# Mutating a nanobody against a bacterial acylphosphatase

The target, a bacterial acylphosphatase: MVMALRTVYLLVTGKVQGVFFRQSTRRTAQALGLCGYVRNLASGQVEALVQGESSAVQVLITYCSTGPERARVDRLDQEELSSENLHQFLTLMGVDSIGEGFSLLPDR

The starting nanobody, numbered sequentially along its chain: QVQLQESGGGLVQPGGSLRLSCAASGSLSSAAVVGWYRQVPGKERELVATITHKGTTFFADSARGRFTISRGNAKNTVYLQMNNLKPEDTAVYYCWSLHLDDDVIQTWGQGTQVTVSS

Computed backbone of the complex, before any changes:
């Protein structure tokens, strides 16, 4: 049986910038074998796009709901993305594509 | 680094309960996520439940409403309380932890068998 890829967009609200949130998310995603990206937004939020095996994606979502010790996560918004919607979504987010790894993107 | 050891598995009738324990050789308070997977022979391991350092929990659909997870802060222990067990819960249950110190480290226990059968 081939494992289906799961793709989720995450938007994290709270005290989440300047507290190692992006870097810990990337390191966790890499350890879980996930693809995607994480970056800071001008709003003060952190966003991530996460793609991979469903259980691994869920572990990352769970981690992001708490974040590193210095973070305070007030809200975690999730949006499941289908493969047919992914390209258009990335275009809207100003991202050309996601590669085979997990990237730290410049702030938006 | 941290070693994990499960206990509490066994044979139970449908509708019964079991409490799994996972004891760590070191601190679980620094683990970013701790939880339980299970595996039926011939299938891939599936996530059952997780708990973060700050106490946030997740449960797979198959476990939600029947299972609870908790941390024993003083004992470096994680518990999985399984209620209203069904034959489809039969599996080897593995404790698992994720640490984010200098390196990102995943640690697995050896597994404990849970069998739900009349």

All structures and outcomes here are model predictions, and none was checked experimentally.

## 1. T52S/F58I

In CDR2, T52 packed against target T62 and T66 and hydrogen-bonded to T66, while binder F58 rested on target Q58. With T52S/F58I, the predicted grip tightened, making this the current lead.

S52 kept the hydrogen bond. I58 packed against target Q58, I61 and T62 and made a backbone hydrogen bond to Q58. Binder V33 and T50 also reached target T62, although binder K54 lost some loop contacts. The smaller side chains may have let CDR2 settle against the helix, but neither mutation was tested alone.

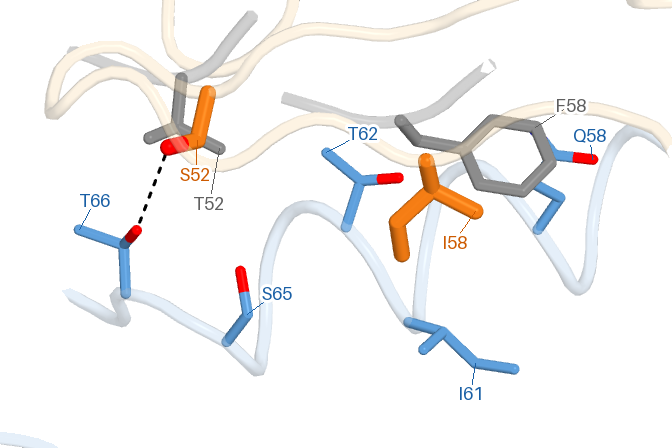
T52S/F58I, with old side chains in gray, new ones in orange and target Q58, I61, T62, S65 and T66 in blue. Here and below, any dashes link polar atoms that lie close in one sampled model; only those that persist from model to model count as bonds in the text.

## 2. D101N/D103E

In CDR3, D101 made a backbone hydrogen bond to target R27, which D103 only grazed. On this prediction, D101N/D103E would leave binding about the same, so the lead stayed.

N101 kept the bond and E103 remained peripheral. A backbone interaction needs no particular side chain, which probably explains the tolerance.

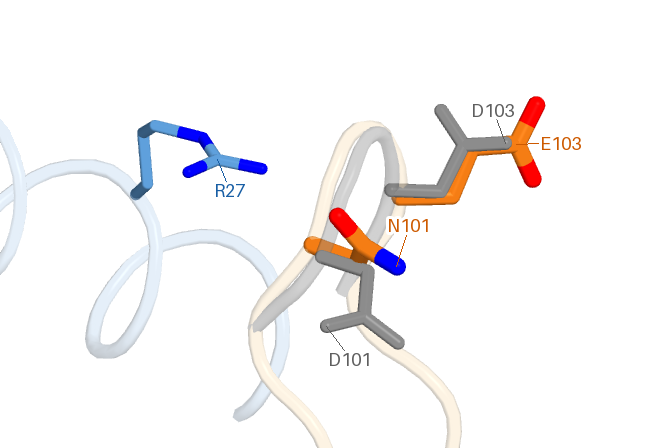
D101N/D103E beside target R27.

## 3. T50S/L98D

CDR2's T50 packed against and hydrogen-bonded to target T62, and CDR3's L98 lightly brushed target T28 and V59. In the presence of T50S/L98D, modelled binding appeared greatly diminished, and the pair was dropped.

No reliable pose emerged. Losing threonine's methyl group or placing a charge near a nonpolar surface could each have been responsible.

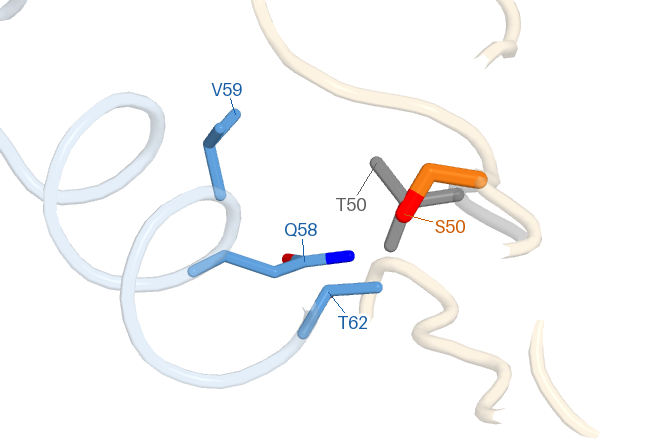
T50S overlaid on the earlier pose, with target Q58, V59 and T62.

## 4. K54T

K54 in CDR2 lay against target T66. Changing it to threonine loosened the predicted grip sharply, so lysine stayed.

The model could not place this variant confidently. A short, branched side chain may be a poor substitute for lysine's long, flexible one at the end of the target helix.

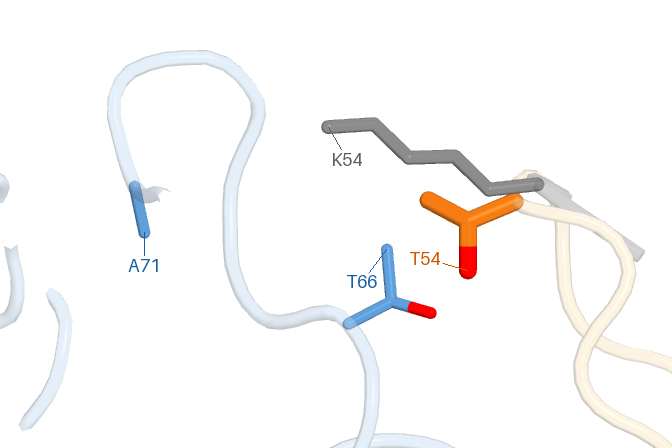
K54T overlaid on the earlier pose, with target T66 and A71.

## 5. W96I/V104K

In CDR3, W96 packed against target V59, and V104 against target R27 and A31. On this prediction, W96I/V104K would make binding much weaker, and it was discarded.

There was no trustworthy complex to inspect. Isoleucine offers less surface than tryptophan, and lysine would bring a positive charge near target R27, so either could have hurt.

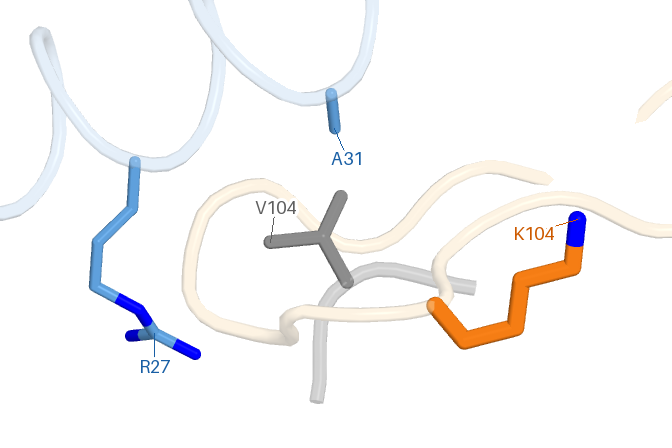
V104K overlaid on the earlier pose, with target R27 and A31.

## 6. L100D/D102Q

CDR3's L100 leaned on target Y63, while D102 made a backbone hydrogen bond to target R27. With L100D/D102Q, computed binding appeared far weaker, and the lead was unchanged.

The pose became uncertain. Aspartate is an unlikely replacement for leucine against an aromatic ring, though losing D102's charge near the arginine may also have mattered.

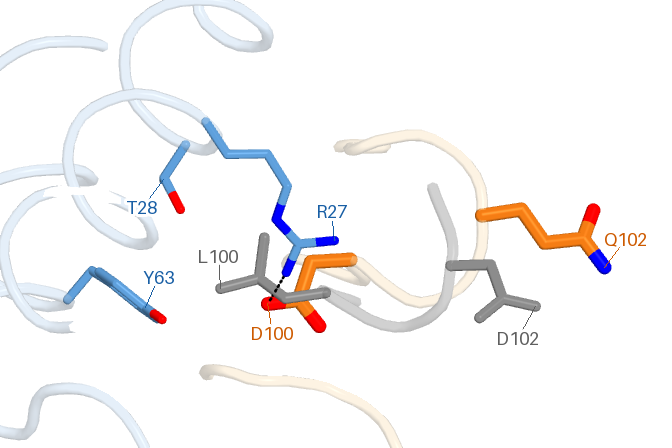
L100D/D102Q with target R27, T28 and Y63.

## 7. I51R/Q106M

I51 in CDR2 made only glancing contact with target T62, as did CDR3's Q106 with target A31 and L32. I51R/Q106M loosened the modelled grip greatly and was not kept.

Both new residues stayed marginal, so the contacts do not explain the loss. The isoleucine at the start of CDR2 usually faces into the nanobody, and arginine might have disturbed that packing.

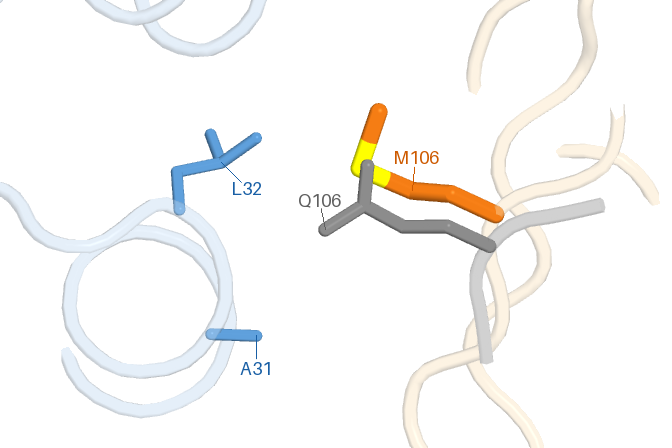
Q106M beside target A31 and L32.

## 8. S52T/T56I

In CDR2, S52 hydrogen-bonded to target T66, and T56 packed against target S65. On this prediction, S52T/T56I would weaken binding severely, so both were rejected.

No convincing pose was found. Both mutations added bulk, possibly crowding the loop against the helix.

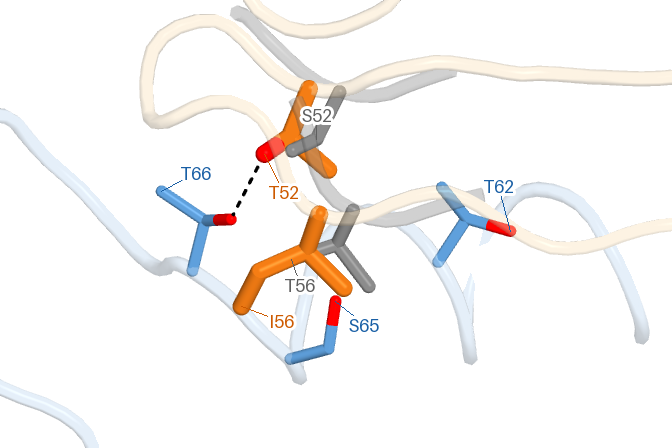
S52T/T56I with target T62, S65 and T66.

## 9. S30N/T56V

S30 in CDR1 had no persistent target contact, and CDR2's T56 sat against target S65. In the presence of S30N/T56V, predicted binding appeared enhanced, and this became the current lead.

N30 still made no lasting contact, whereas V56 packed against both target S65 and T66. Valine keeps threonine's shape but swaps its hydroxyl for a methyl, which may suit this spot, although an indirect effect of N30 remains possible.

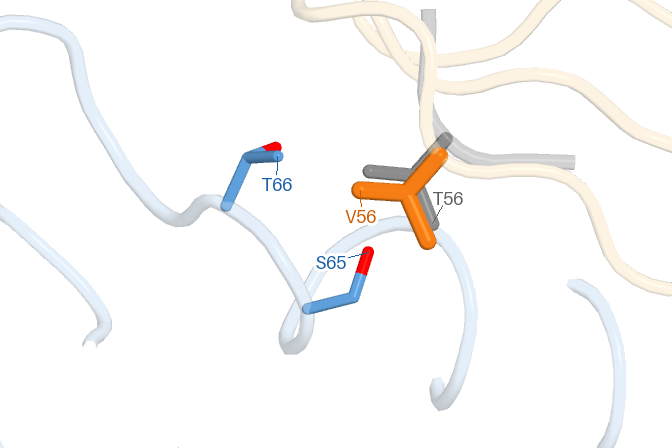
T56V beside target S65 and T66.

## 10. V33T/L98N

CDR1's V33 nestled against target V59, T62 and Y63, while CDR3's L98 skimmed target T28 and V59. V33T/L98N slackened the predicted grip drastically and was set aside.

The model settled on no dependable pose. Both mutations put polar groups by a largely nonpolar patch, where they might shed water without finding hydrogen-bond partners.

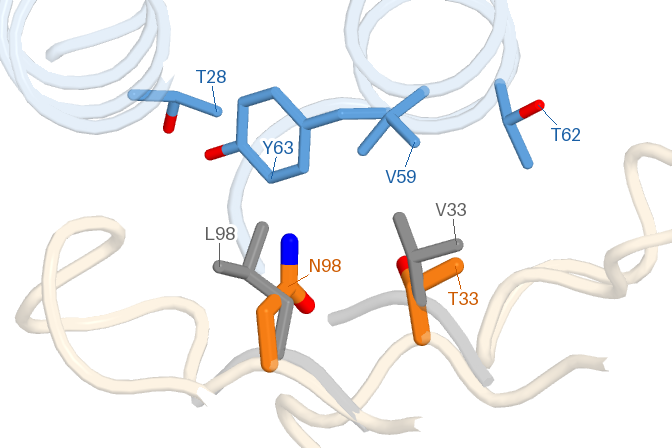
V33T/L98N overlaid on the earlier pose, with target T28, V59, T62 and Y63.

## 11. V33P/L98D

Binder V33, against target V59, T62 and Y63, was changed along with binder L98, at the edge of target T28 and V59. On this prediction, V33P/L98D would make binding far weaker, and the lead stood.

The placement was again unreliable. Proline may have distorted the backbone. Every variant with a polar residue at binder position 98 fared badly, but each carried another mutation too.

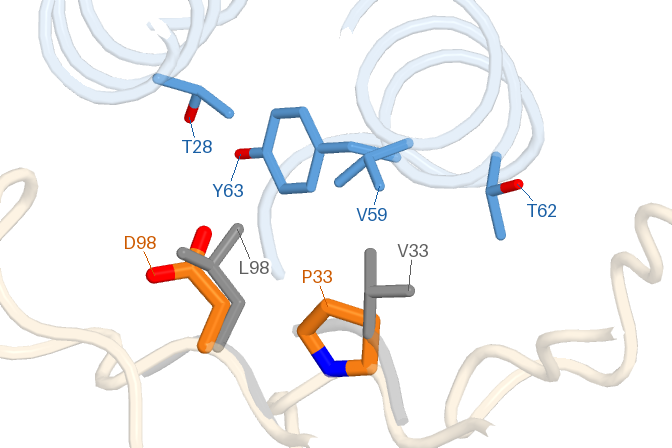
V33P/L98D overlaid on the earlier pose, with target T28, V59, T62 and Y63.

## 12. S52T/V56T

In CDR2, S52 touched target T66, and V56 touched target S65 and T66. With both starting threonines restored, modelled binding appeared heavily diminished, and neither was retained.

No pose could be trusted. Since T56 had been tolerated in an earlier lead, suspicion falls on S52T, shared with trial 8. The starting design accommodated T52, so any penalty may depend on neighbours such as binder I58.

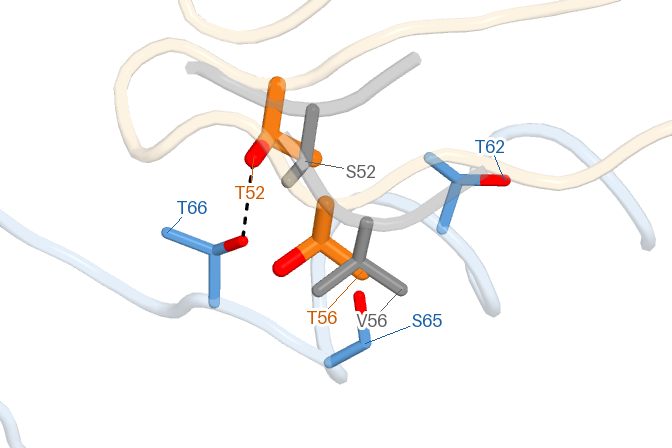
S52T/V56T with target T62, S65 and T66.

## 13. H53R

H53 in CDR2 hydrogen-bonded to the backbone of target G67. Replacing it with arginine tightened the predicted grip and gave a new lead.

R53 packed against target T66 and hydrogen-bonded to the backbones of target G67 and P68. Binder S52 regained its bond to target T66, while binder K54 lost one to target A71. Arginine's reach and multiple donors probably suit the backbone carbonyls just beyond the helix.

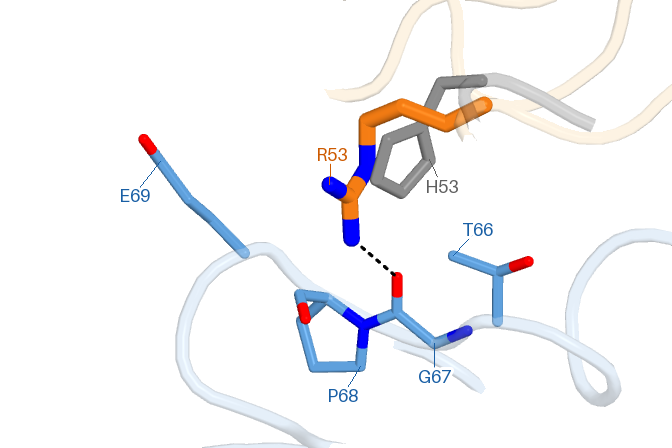
H53R with target T66, G67, P68 and E69.

## 14. S52D

CDR2's S52 packed against target T62 and hydrogen-bonded to target T66. On this prediction, S52D would make binding much weaker, so serine stayed.

The pose shifted, leaving D52 without the hydrogen bond and only just in reach of target T62. Binder V33 lost target T62 and Y63, and new contacts elsewhere did not compensate. The site probably has little room for a larger, charged group.

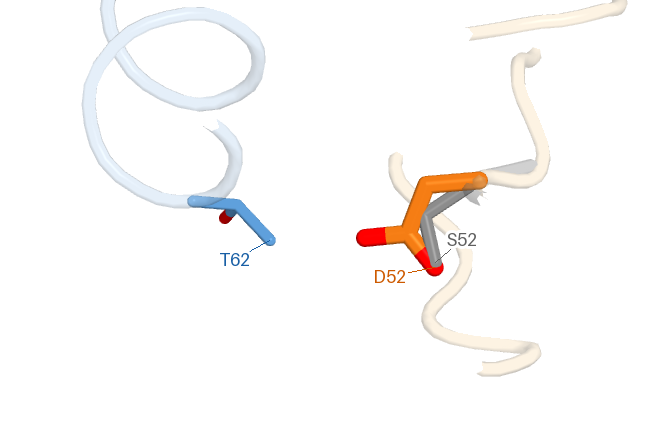
S52D beside target T62, with the old binder overlaid on the new pose.

## 15. F59G/D101Y

Binder F59 in CDR2 scarcely met target Q58, and CDR3's D101 made a backbone hydrogen bond to target R27. In the presence of F59G/D101Y, computed binding appeared enhanced, and both were carried forward.

G59 remained peripheral and Y101 kept the backbone bond, while binder L98 now packed against target T28. The loops may have adjusted subtly, but the contacts do not reveal which mutation helped.

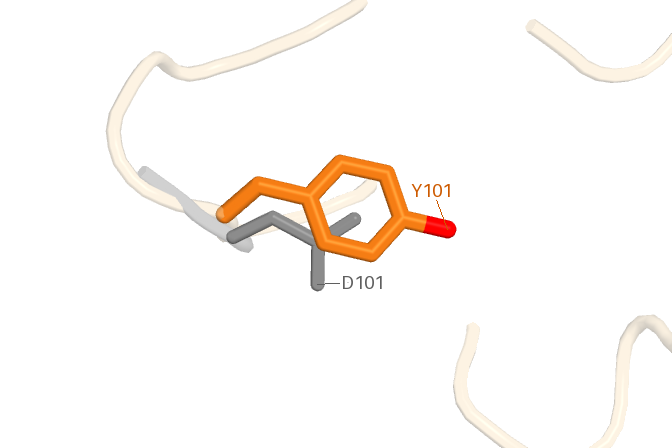
Close-up of D101Y.

## 16. R53F

CDR2's R53 rested on target T66 and hydrogen-bonded to the backbones of target G67 and P68. R53F loosened the predicted grip substantially, and arginine was kept.

F53 packed against target T66, P68 and E69 but made neither hydrogen bond. Histidine and arginine can both donate such bonds and phenylalanine cannot, suggesting that polar contact matters more here than added packing.

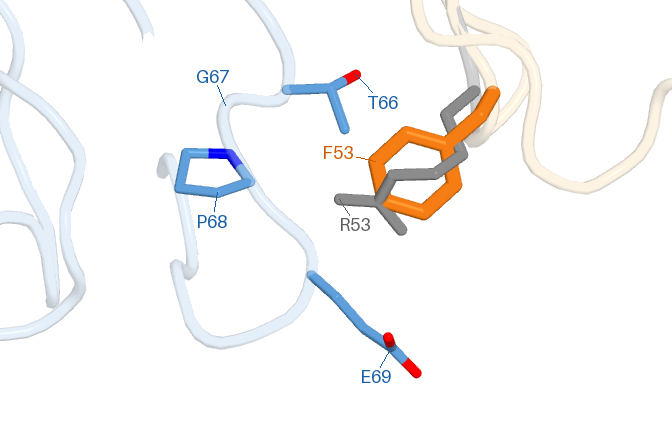
R53F with target T66, G67, P68 and E69.

## What this target wants from a binder

The best design came from trial 15 and carried S30N/T52S/H53R/T56V/F58I/F59G/D101Y. It had a confidently modelled interface and was predicted to bind far better than the start.

Its sequence: QVQLQESGGGLVQPGGSLRLSCAASGSLSNAAVVGWYRQVPGKERELVATISRKGVTIGADSARGRFTISRGNAKNTVYLQMNNLKPEDTAVYYCWSLHLYDDVIQTWGQGTQVTVSS

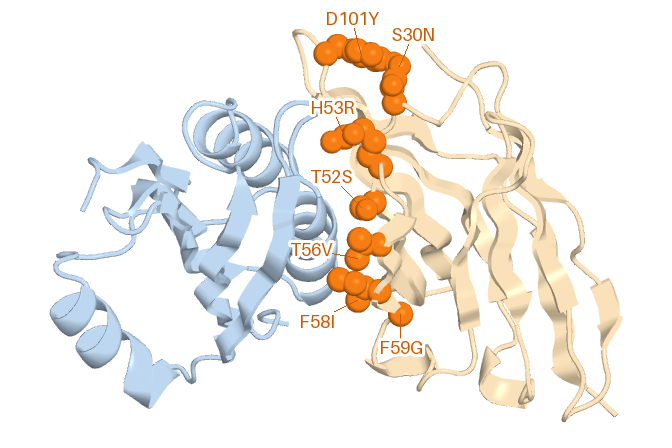
The final complex, with the target in pale blue, the binder in pale orange and mutated side chains as orange spheres.

Along the target helix spanning Q58 to T66, the predictions favored compact CDR2 side chains: T50 and S52 for hydrogen bonds, and V56 and I58 for packing. At the helix end and adjoining loop, they favored the binder's long K54 and a hydrogen-bond donor at 53, with arginine the best tried.

They also favored keeping binder V33, W96, L98, L100 and V104 nonpolar against the surface formed by target R27, T28, A31, V59 and Y63, though that evidence came from paired mutations. Binder positions 101 and 102 held target R27 through backbone bonds, and 101 accepted quite different side chains.

The clearest mutations to avoid, each tested alone, were S52D, R53F and K54T. Restoring threonine at binder position 52 or making the nonpolar patch polar also looked risky in the predictions.